# Side-chain replacements in a nanobody designed against TusB

The target is the sulfurtransferase complex subunit TusB from Pseudomonadota.

Target sequence: MSILHTVNKSPFEKSSLDSCLSMAKEGSALLLIEDGIFAALKGTAKESQMKDASQKLKLYVLGPDLKARGMAEERVIEGVEVVDYAGFVDLAAAYDKVSAWV

Starting nanobody (VHH), numbered sequentially along the chain: QVQLVESGGGLVQPGGSLRLSCAASGFTVEDNLMTWVRQAPGKGPEWIAVIKGDFSYYRTDSTKGRFTISRDNAKNTLYLQMTSLKPEDTALYYCAKVEKGPGGPAYRGPGTQVTVSS

All structures and all gains or losses in binding are computational predictions, and none has been checked by experiment.

## Round 1: F55V

The binder replacement F55V, in CDR2, is predicted to diminish binding sharply relative to the starting design, which remains the parent (the best design so far). In the parent, F55 rests against target T6, F88 and V98, a largely nonpolar patch where strands meet a helix. The variant cannot be placed reliably on the target. Valine is also hydrophobic, so the likely problem is that it fills much less space than the ring.

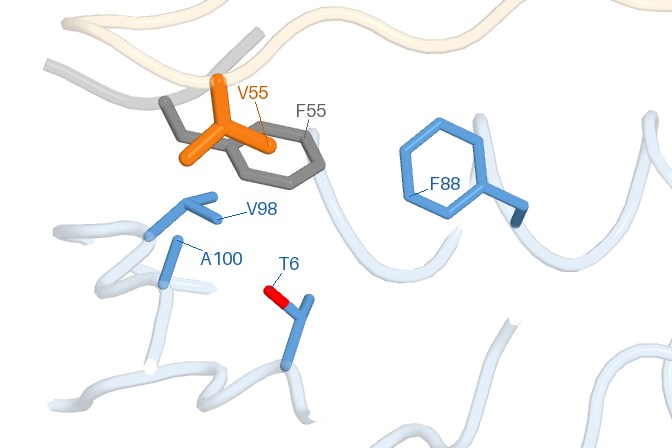
F55V is shown with the old side chain in gray, the new one in orange, and target T6, F88, V98 and A100 in blue. In every panel, a dashed line is a polar contact in that particular model; the text counts only contacts that most of the models share.

## Round 2: R59S and G101N

With R59S in CDR2 and G101N in CDR3, the variant underperforms the parent in silico and is dropped. Binder R59 lies against target Y85, which serine hardly reaches, and binder V50 loses its contact with target F88. Binder G101 grazes target D90, whereas asparagine has no stable partner. Reduced packing on the target's aromatic rings is a plausible cause, although the two replacements cannot be separated.

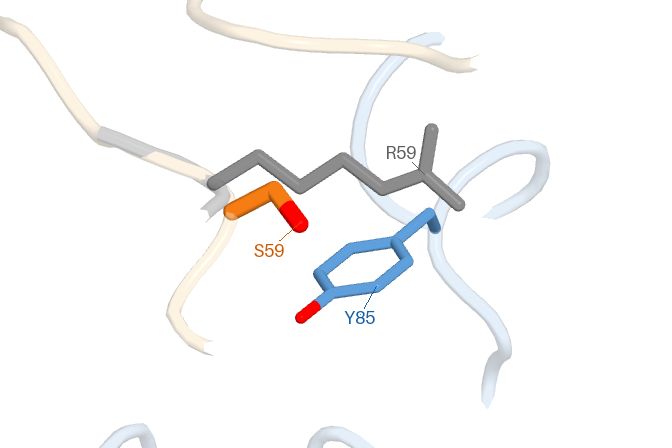
R59S is shown beside target Y85.

## Round 3: R59V and G103V

Pairing R59V with G103V in CDR3 is predicted to diminish binding, so the parent stays. There, R59 leans on target Y85 and G103 only brushes target D90. The variant's own contacts are uncertain. Valine, like serine, may be too short at position 59 to cover the tyrosine ring, but the loss of a flexible glycine could also matter.

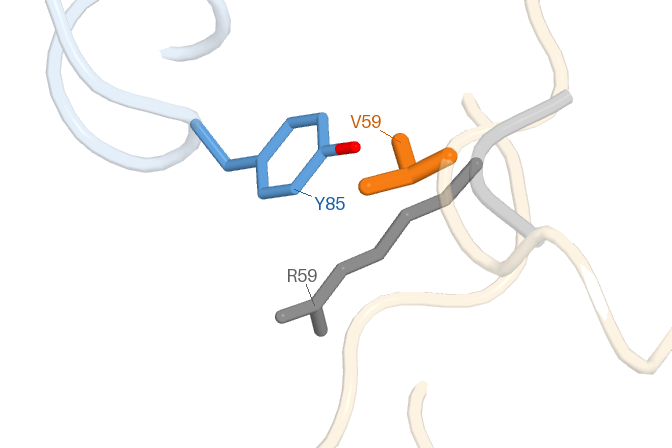
R59V is shown beside target Y85.

## Round 4: K52I and G101H

The combination of K52I in CDR2 and G101H in CDR3 greatly underperforms the parent in silico and is not kept. Binder K52 donates hydrogen bonds to the backbone of target A92 and Y95, where a helix gives way to a loop, while G101 has only a marginal contact with target D90. No dependable binding mode emerges for the variant. An isoleucine side chain cannot make those bonds, which probably contributes, though histidine may carry its own cost.

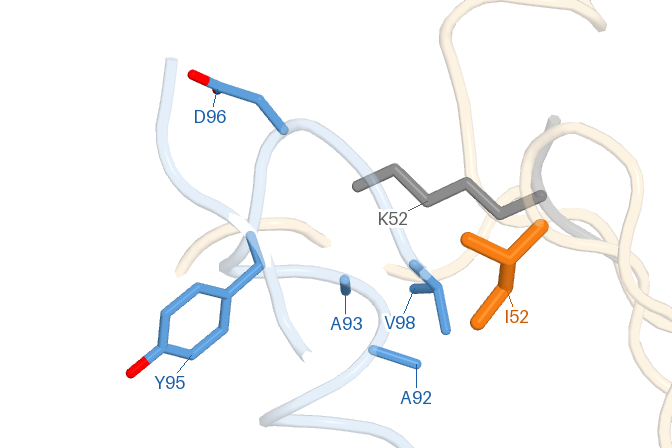
K52I is overlaid on the parent's pose, with target A92, A93, Y95, D96 and V98.

## Round 5: G53D and G104E

Together, G53D in CDR2 and G104E in CDR3 are predicted to boost binding, and both pass into the new parent. Neither glycine has a lasting contact with the target. The new D53 lies against target K97, forms a salt bridge with it and hydrogen-bonds to the backbone of target V98. Its binder neighbor D54 also gains a hydrogen bond to the backbone of target A100.

E104 finds no steady partner. The polar links to the target's strand are therefore the likelier source of the gain, but neither replacement is tested alone.

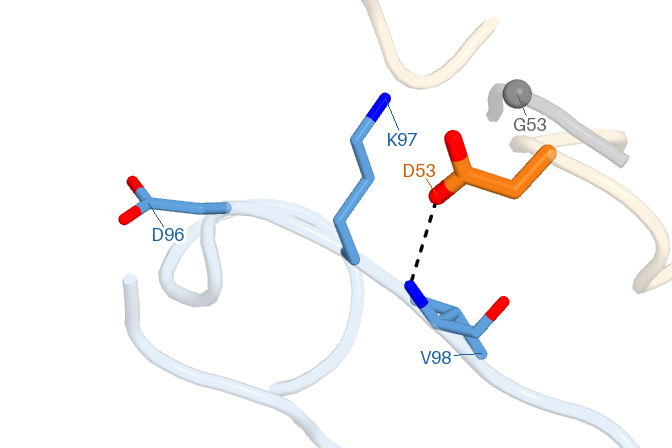
G53D is shown with target D96, K97 and V98.

## Round 6: Y57I and E99L

A variant carrying Y57I in CDR2 and E99L in CDR3 underperforms the new parent by a wide margin in silico and is set aside. Binder Y57 sits among target I33, L62, D65, Y85 and F88 and hydrogen-bonds to D65, whereas binder E99 scarcely meets target A93. The variant has no well-defined position on the target. Isoleucine lacks both the ring and the hydroxyl, which could explain the result, although E99L may contribute.

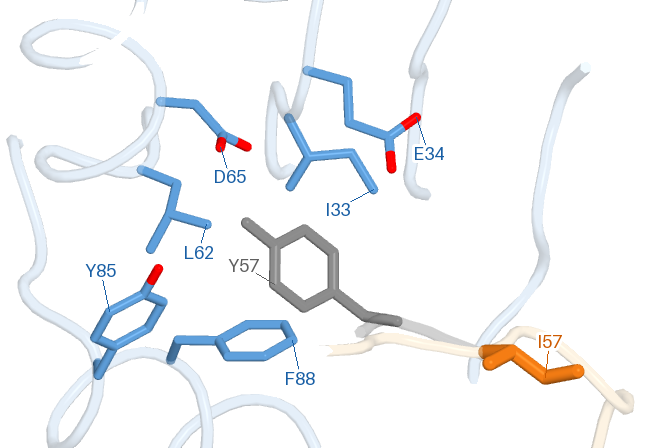
Y57I is overlaid on the parent's pose, with target I33, E34, L62, D65, Y85 and F88.

## Round 7: Y57F and A106S

Y57F, combined with A106S in CDR3, is predicted to diminish binding greatly, and the parent is retained. Phenylalanine still nestles against target I33, L62, Y85 and F88 but loses both the contact and the hydrogen bond with target D65. Binder position 106 has no consistent target contact before or after. The contacts thus point to the missing hydroxyl, though this pair alone cannot establish it.

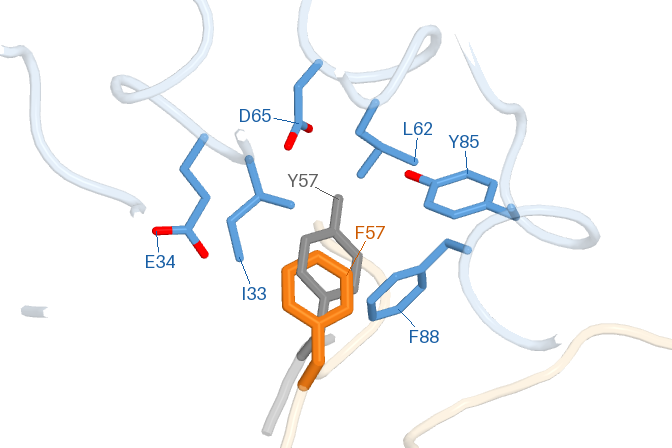
Y57F is shown among target I33, E34, L62, D65, Y85 and F88.

## Round 8: D53S and F55L

The CDR2 replacements D53S and F55L give a variant that underperforms badly in silico and is discarded. In the parent, D53 engages target K97 and the backbone of V98, while F55 touches target T6, I33, F88, V98 and A100. The modelled variant complex is too uncertain to interpret. Serine removes the charge needed for the salt bridge and leucine removes the flat aromatic face, so either or both could be responsible.

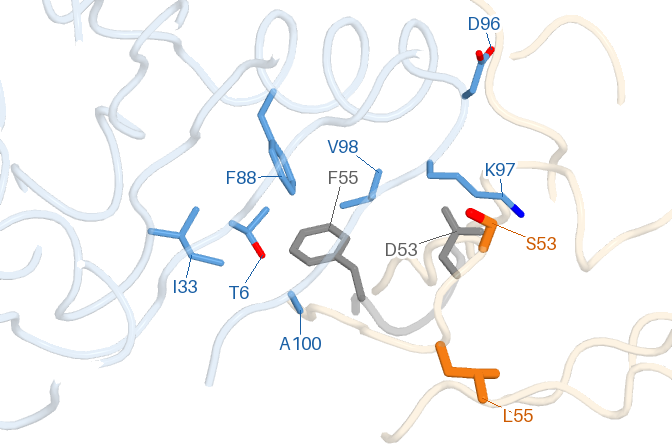
D53S and F55L are overlaid on the parent's pose, with target residues including T6, F88, K97 and V98.

## Round 9: Y57L and P102K

Introducing Y57L with P102K in CDR3 is predicted to diminish binding steeply, and neither is carried forward. Binder P102 only skims target D90, while Y57 is extensively packed and bonded to target D65. No trustworthy structure is obtained for the variant. Leucine cannot supply that hydrogen bond, but its effect is confounded here with that of the lysine.

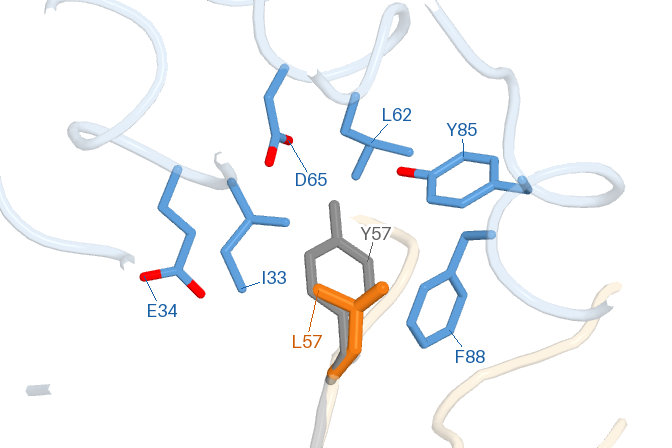
Y57L is shown among target I33, E34, L62, D65, Y85 and F88.

## Round 10: Y57L

On its own, Y57L heavily underperforms the parent in silico and is rejected. It is thus sufficient for a large loss without P102K. The variant again has no reliable placement. Hydrophobic character alone appears unable to replace a tyrosine that meets both the rings of target Y85 and F88 and the carboxylate of target D65.

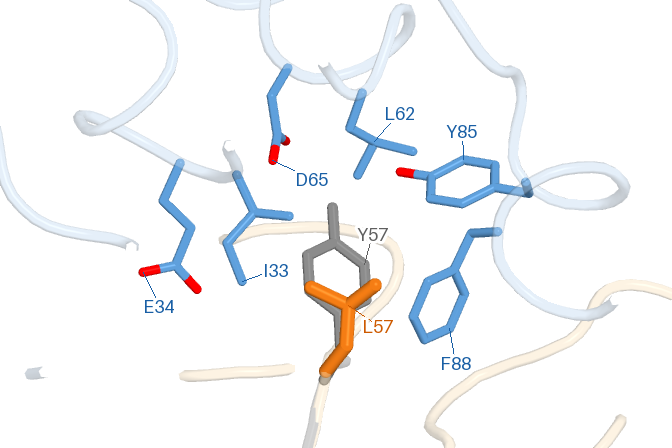
The Y57L close-up includes target I33, E34, L62, D65, Y85 and F88.

## Round 11: Y57F

Y57F alone is predicted to diminish binding severely, leaving the parent in place. The loss in round 7 therefore does not require A106S. This time the binder's orientation is unresolved, so no new contacts can be read. Because only the hydroxyl is removed, the result suggests that its hydrogen bond to target D65 is central to the site.

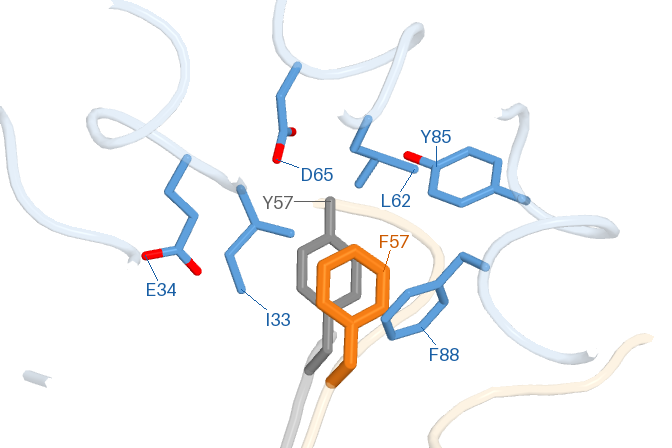
The Y57F close-up includes target I33, E34, L62, D65, Y85 and F88.

## Round 12: Y57R

The Y57R variant strongly underperforms in silico, and the parent is unchanged. Arginine could in principle pair with target D65 in place of the tyrosine hydroxyl, but no convincing complex is predicted. A flexible, charged side chain probably fits poorly against the nonpolar target residues I33, L62 and F88.

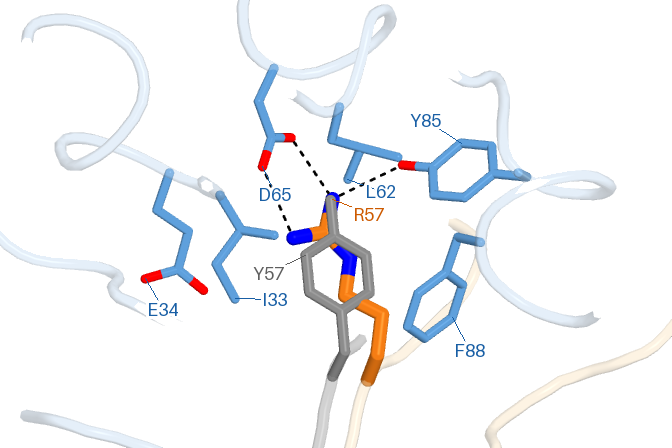
Y57R is shown among target I33, E34, L62, D65, Y85 and F88.

## Round 13: R59W and G103S

With R59W in CDR2 and G103S in CDR3, the variant outperforms the parent in silico and takes its place. Where arginine lies against target Y85, tryptophan spreads across target Y85, F88 and V89. Binder W47, in the framework, gives up its contacts with target Y85 and F88, and binder V50 also leaves F88. Binder position 103 loses its faint contact with target D90.

The broad indole seems to take over this hydrophobic helix face from its neighbors. That reading fits the poorer results with small side chains in rounds 2 and 3, although a contribution from G103S cannot be excluded.

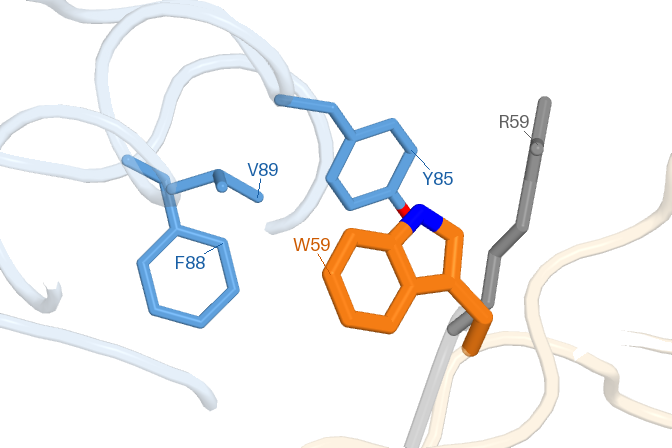
R59W is shown with target Y85, F88 and V89.

## Round 14: F55S

The single replacement F55S is predicted to diminish binding drastically and is not adopted. The parent's F55 contacts target T6, I33, F88 and V98, while the serine variant finds no clear binding position. As with valine in round 1, a small side chain presumably leaves this patch unfilled, and serine is polar as well.

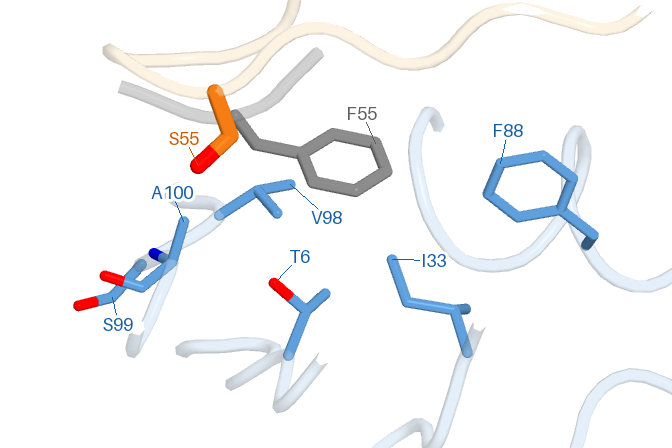
F55S is overlaid on the parent's pose, with target T6, I33, F88, V98, S99 and A100.

## Round 15: D53Y and D54W

Carrying the adjacent CDR2 replacements D53Y and D54W, this variant greatly underperforms in silico, so both aspartates stay. Binder D53 provides the salt bridge to target K97 and a hydrogen bond to the backbone of V98. Binder D54 lies along target S99 and A100 and bonds to the backbone of the latter. The variant's contacts cannot be assigned with confidence. Two bulky rings remove the negative charges and may crowd the target's strand, but their separate effects are unknown.

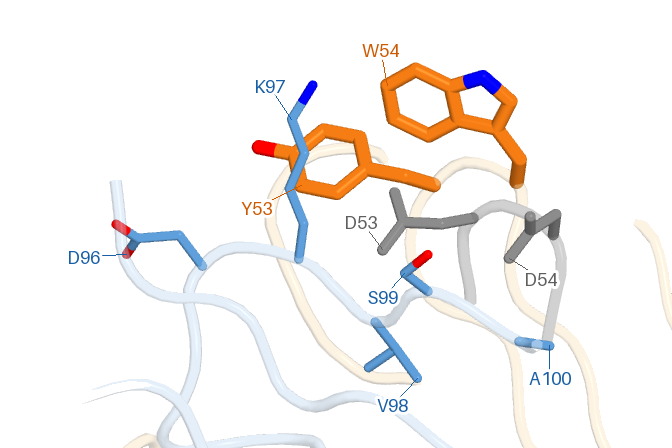
D53Y and D54W are shown with target D96, K97, V98, S99 and A100.

## Round 16: L33D and E99W

L33D in CDR1 and E99W in CDR3 are jointly predicted to diminish binding sharply, and the parent stands. Binder L33 covers target A92 and A93, while E99 only grazes A93. The variant yields no reliable arrangement. Aspartate would put a charge against nonpolar alanines and tryptophan would add bulk nearby, and either could disrupt the fit.

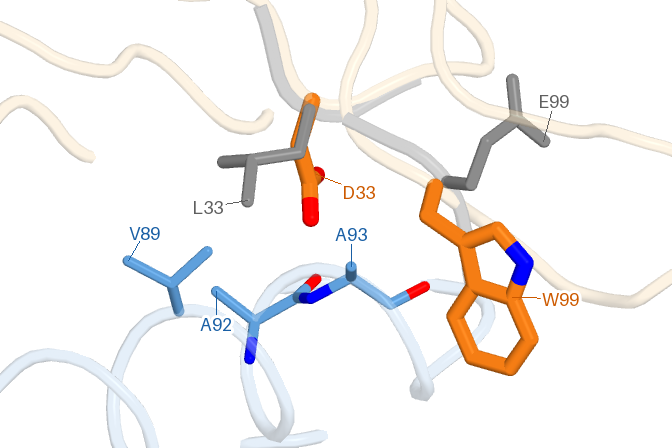
L33D and E99W are overlaid on the parent's pose, with target V89, A92 and A93.

## Round 17: P102R

The CDR3 replacement P102R is predicted to boost binding and becomes part of the parent. Proline makes only glancing contact with target D90, and arginine only brushes target V89 and D90. A positive charge near the acidic D90, or a change in loop flexibility, might help. No salt bridge is seen, however, and the contacts do not explain the gain.

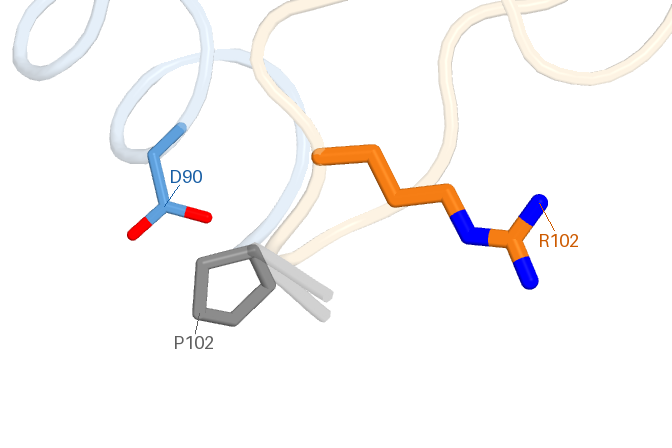
P102R is shown beside target D90.

## Round 18: Y57F

Applied to the parent that now carries W59, R102 and S103, Y57F underperforms by a large margin in silico and is dropped. The ring keeps its contacts with target I33, L62, Y85 and F88, but the hydrogen bond to target D65 disappears, and binder F55 loses touch with target I33. The gains elsewhere apparently do not make the hydroxyl dispensable.

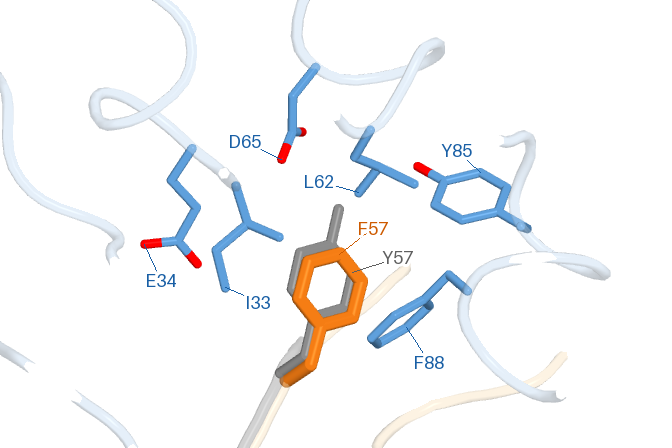
Y57F is drawn with target I33, E34, L62, D65, Y85 and F88.

## Round 19: Y57I and K100V

Combining Y57I with K100V in CDR3 is predicted to diminish binding greatly, and the parent is kept. In the parent, Y57 fills its site beside target D65 and K100 rests on target A94. The variant cannot be positioned with any certainty. Losing the tyrosine is a likely cause, given every other replacement at position 57, so little can be concluded about K100V.

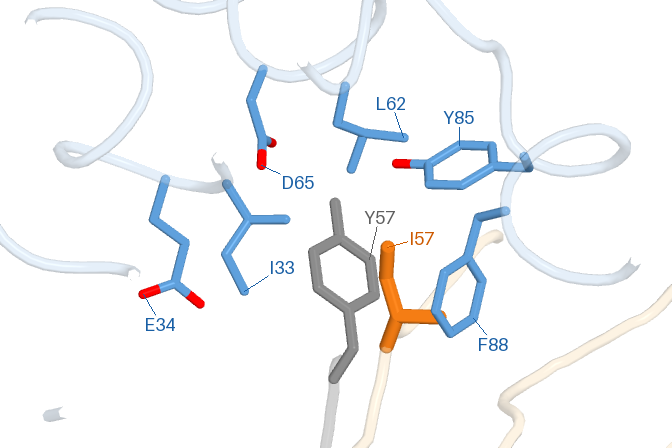
Y57I is drawn with target I33, E34, L62, D65, Y85 and F88.

## The best design

The best design is the variant from round 17, which carries G53D, R59W, P102R, G103S and G104E. It far outperforms the starting design in silico, and its interface is predicted with confidence.

Final sequence: QVQLVESGGGLVQPGGSLRLSCAASGFTVEDNLMTWVRQAPGKGPEWIAVIKDDFSYYWTDSTKGRFTISRDNAKNTLYLQMTSLKPEDTALYYCAKVEKGRSEPAYRGPGTQVTVSS

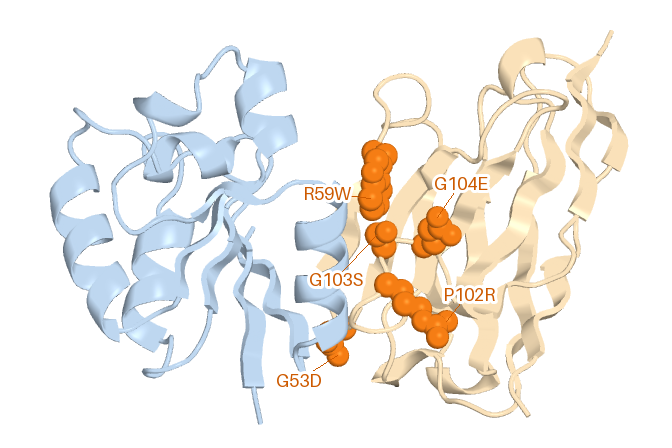
The whole final complex is shown with the target in pale blue, the binder in pale orange and the side chains that differ from the start as orange spheres.

## What TusB wants from a binder

The predictions favor an interface carried by CDR2, with aromatic side chains gathered around target F88. Binder position 57 calls for tyrosine, whose ring meets nonpolar residues while its hydroxyl bonds to target D65. Position 55 favors phenylalanine against target T6, I33, F88, V98 and A100. At position 59, tryptophan covers target Y85, F88 and V89, though its support comes from a paired replacement.

Polar contacts border this core. The favored design uses K52 to bond to the backbone of target A92 and Y95, and aspartates at 53 and 54 to engage the target strand from K97 to A100. Binder L33 supplies a nonpolar surface for target A92 and A93. None of these positions is varied alone, and the salt bridge from binder K64 to target E34 is untested. CDR3 touches the target more lightly, with K100 on target A94 and S103 on target A86, and arginine is preferred to proline at binder position 102.

The predictions argue most clearly against replacing binder Y57, even with phenylalanine, and against shrinking F55. More tentatively, they disfavor small side chains at 59, a nonpolar one at 52, bulky rings at 53 and 54, and a negative charge at 33.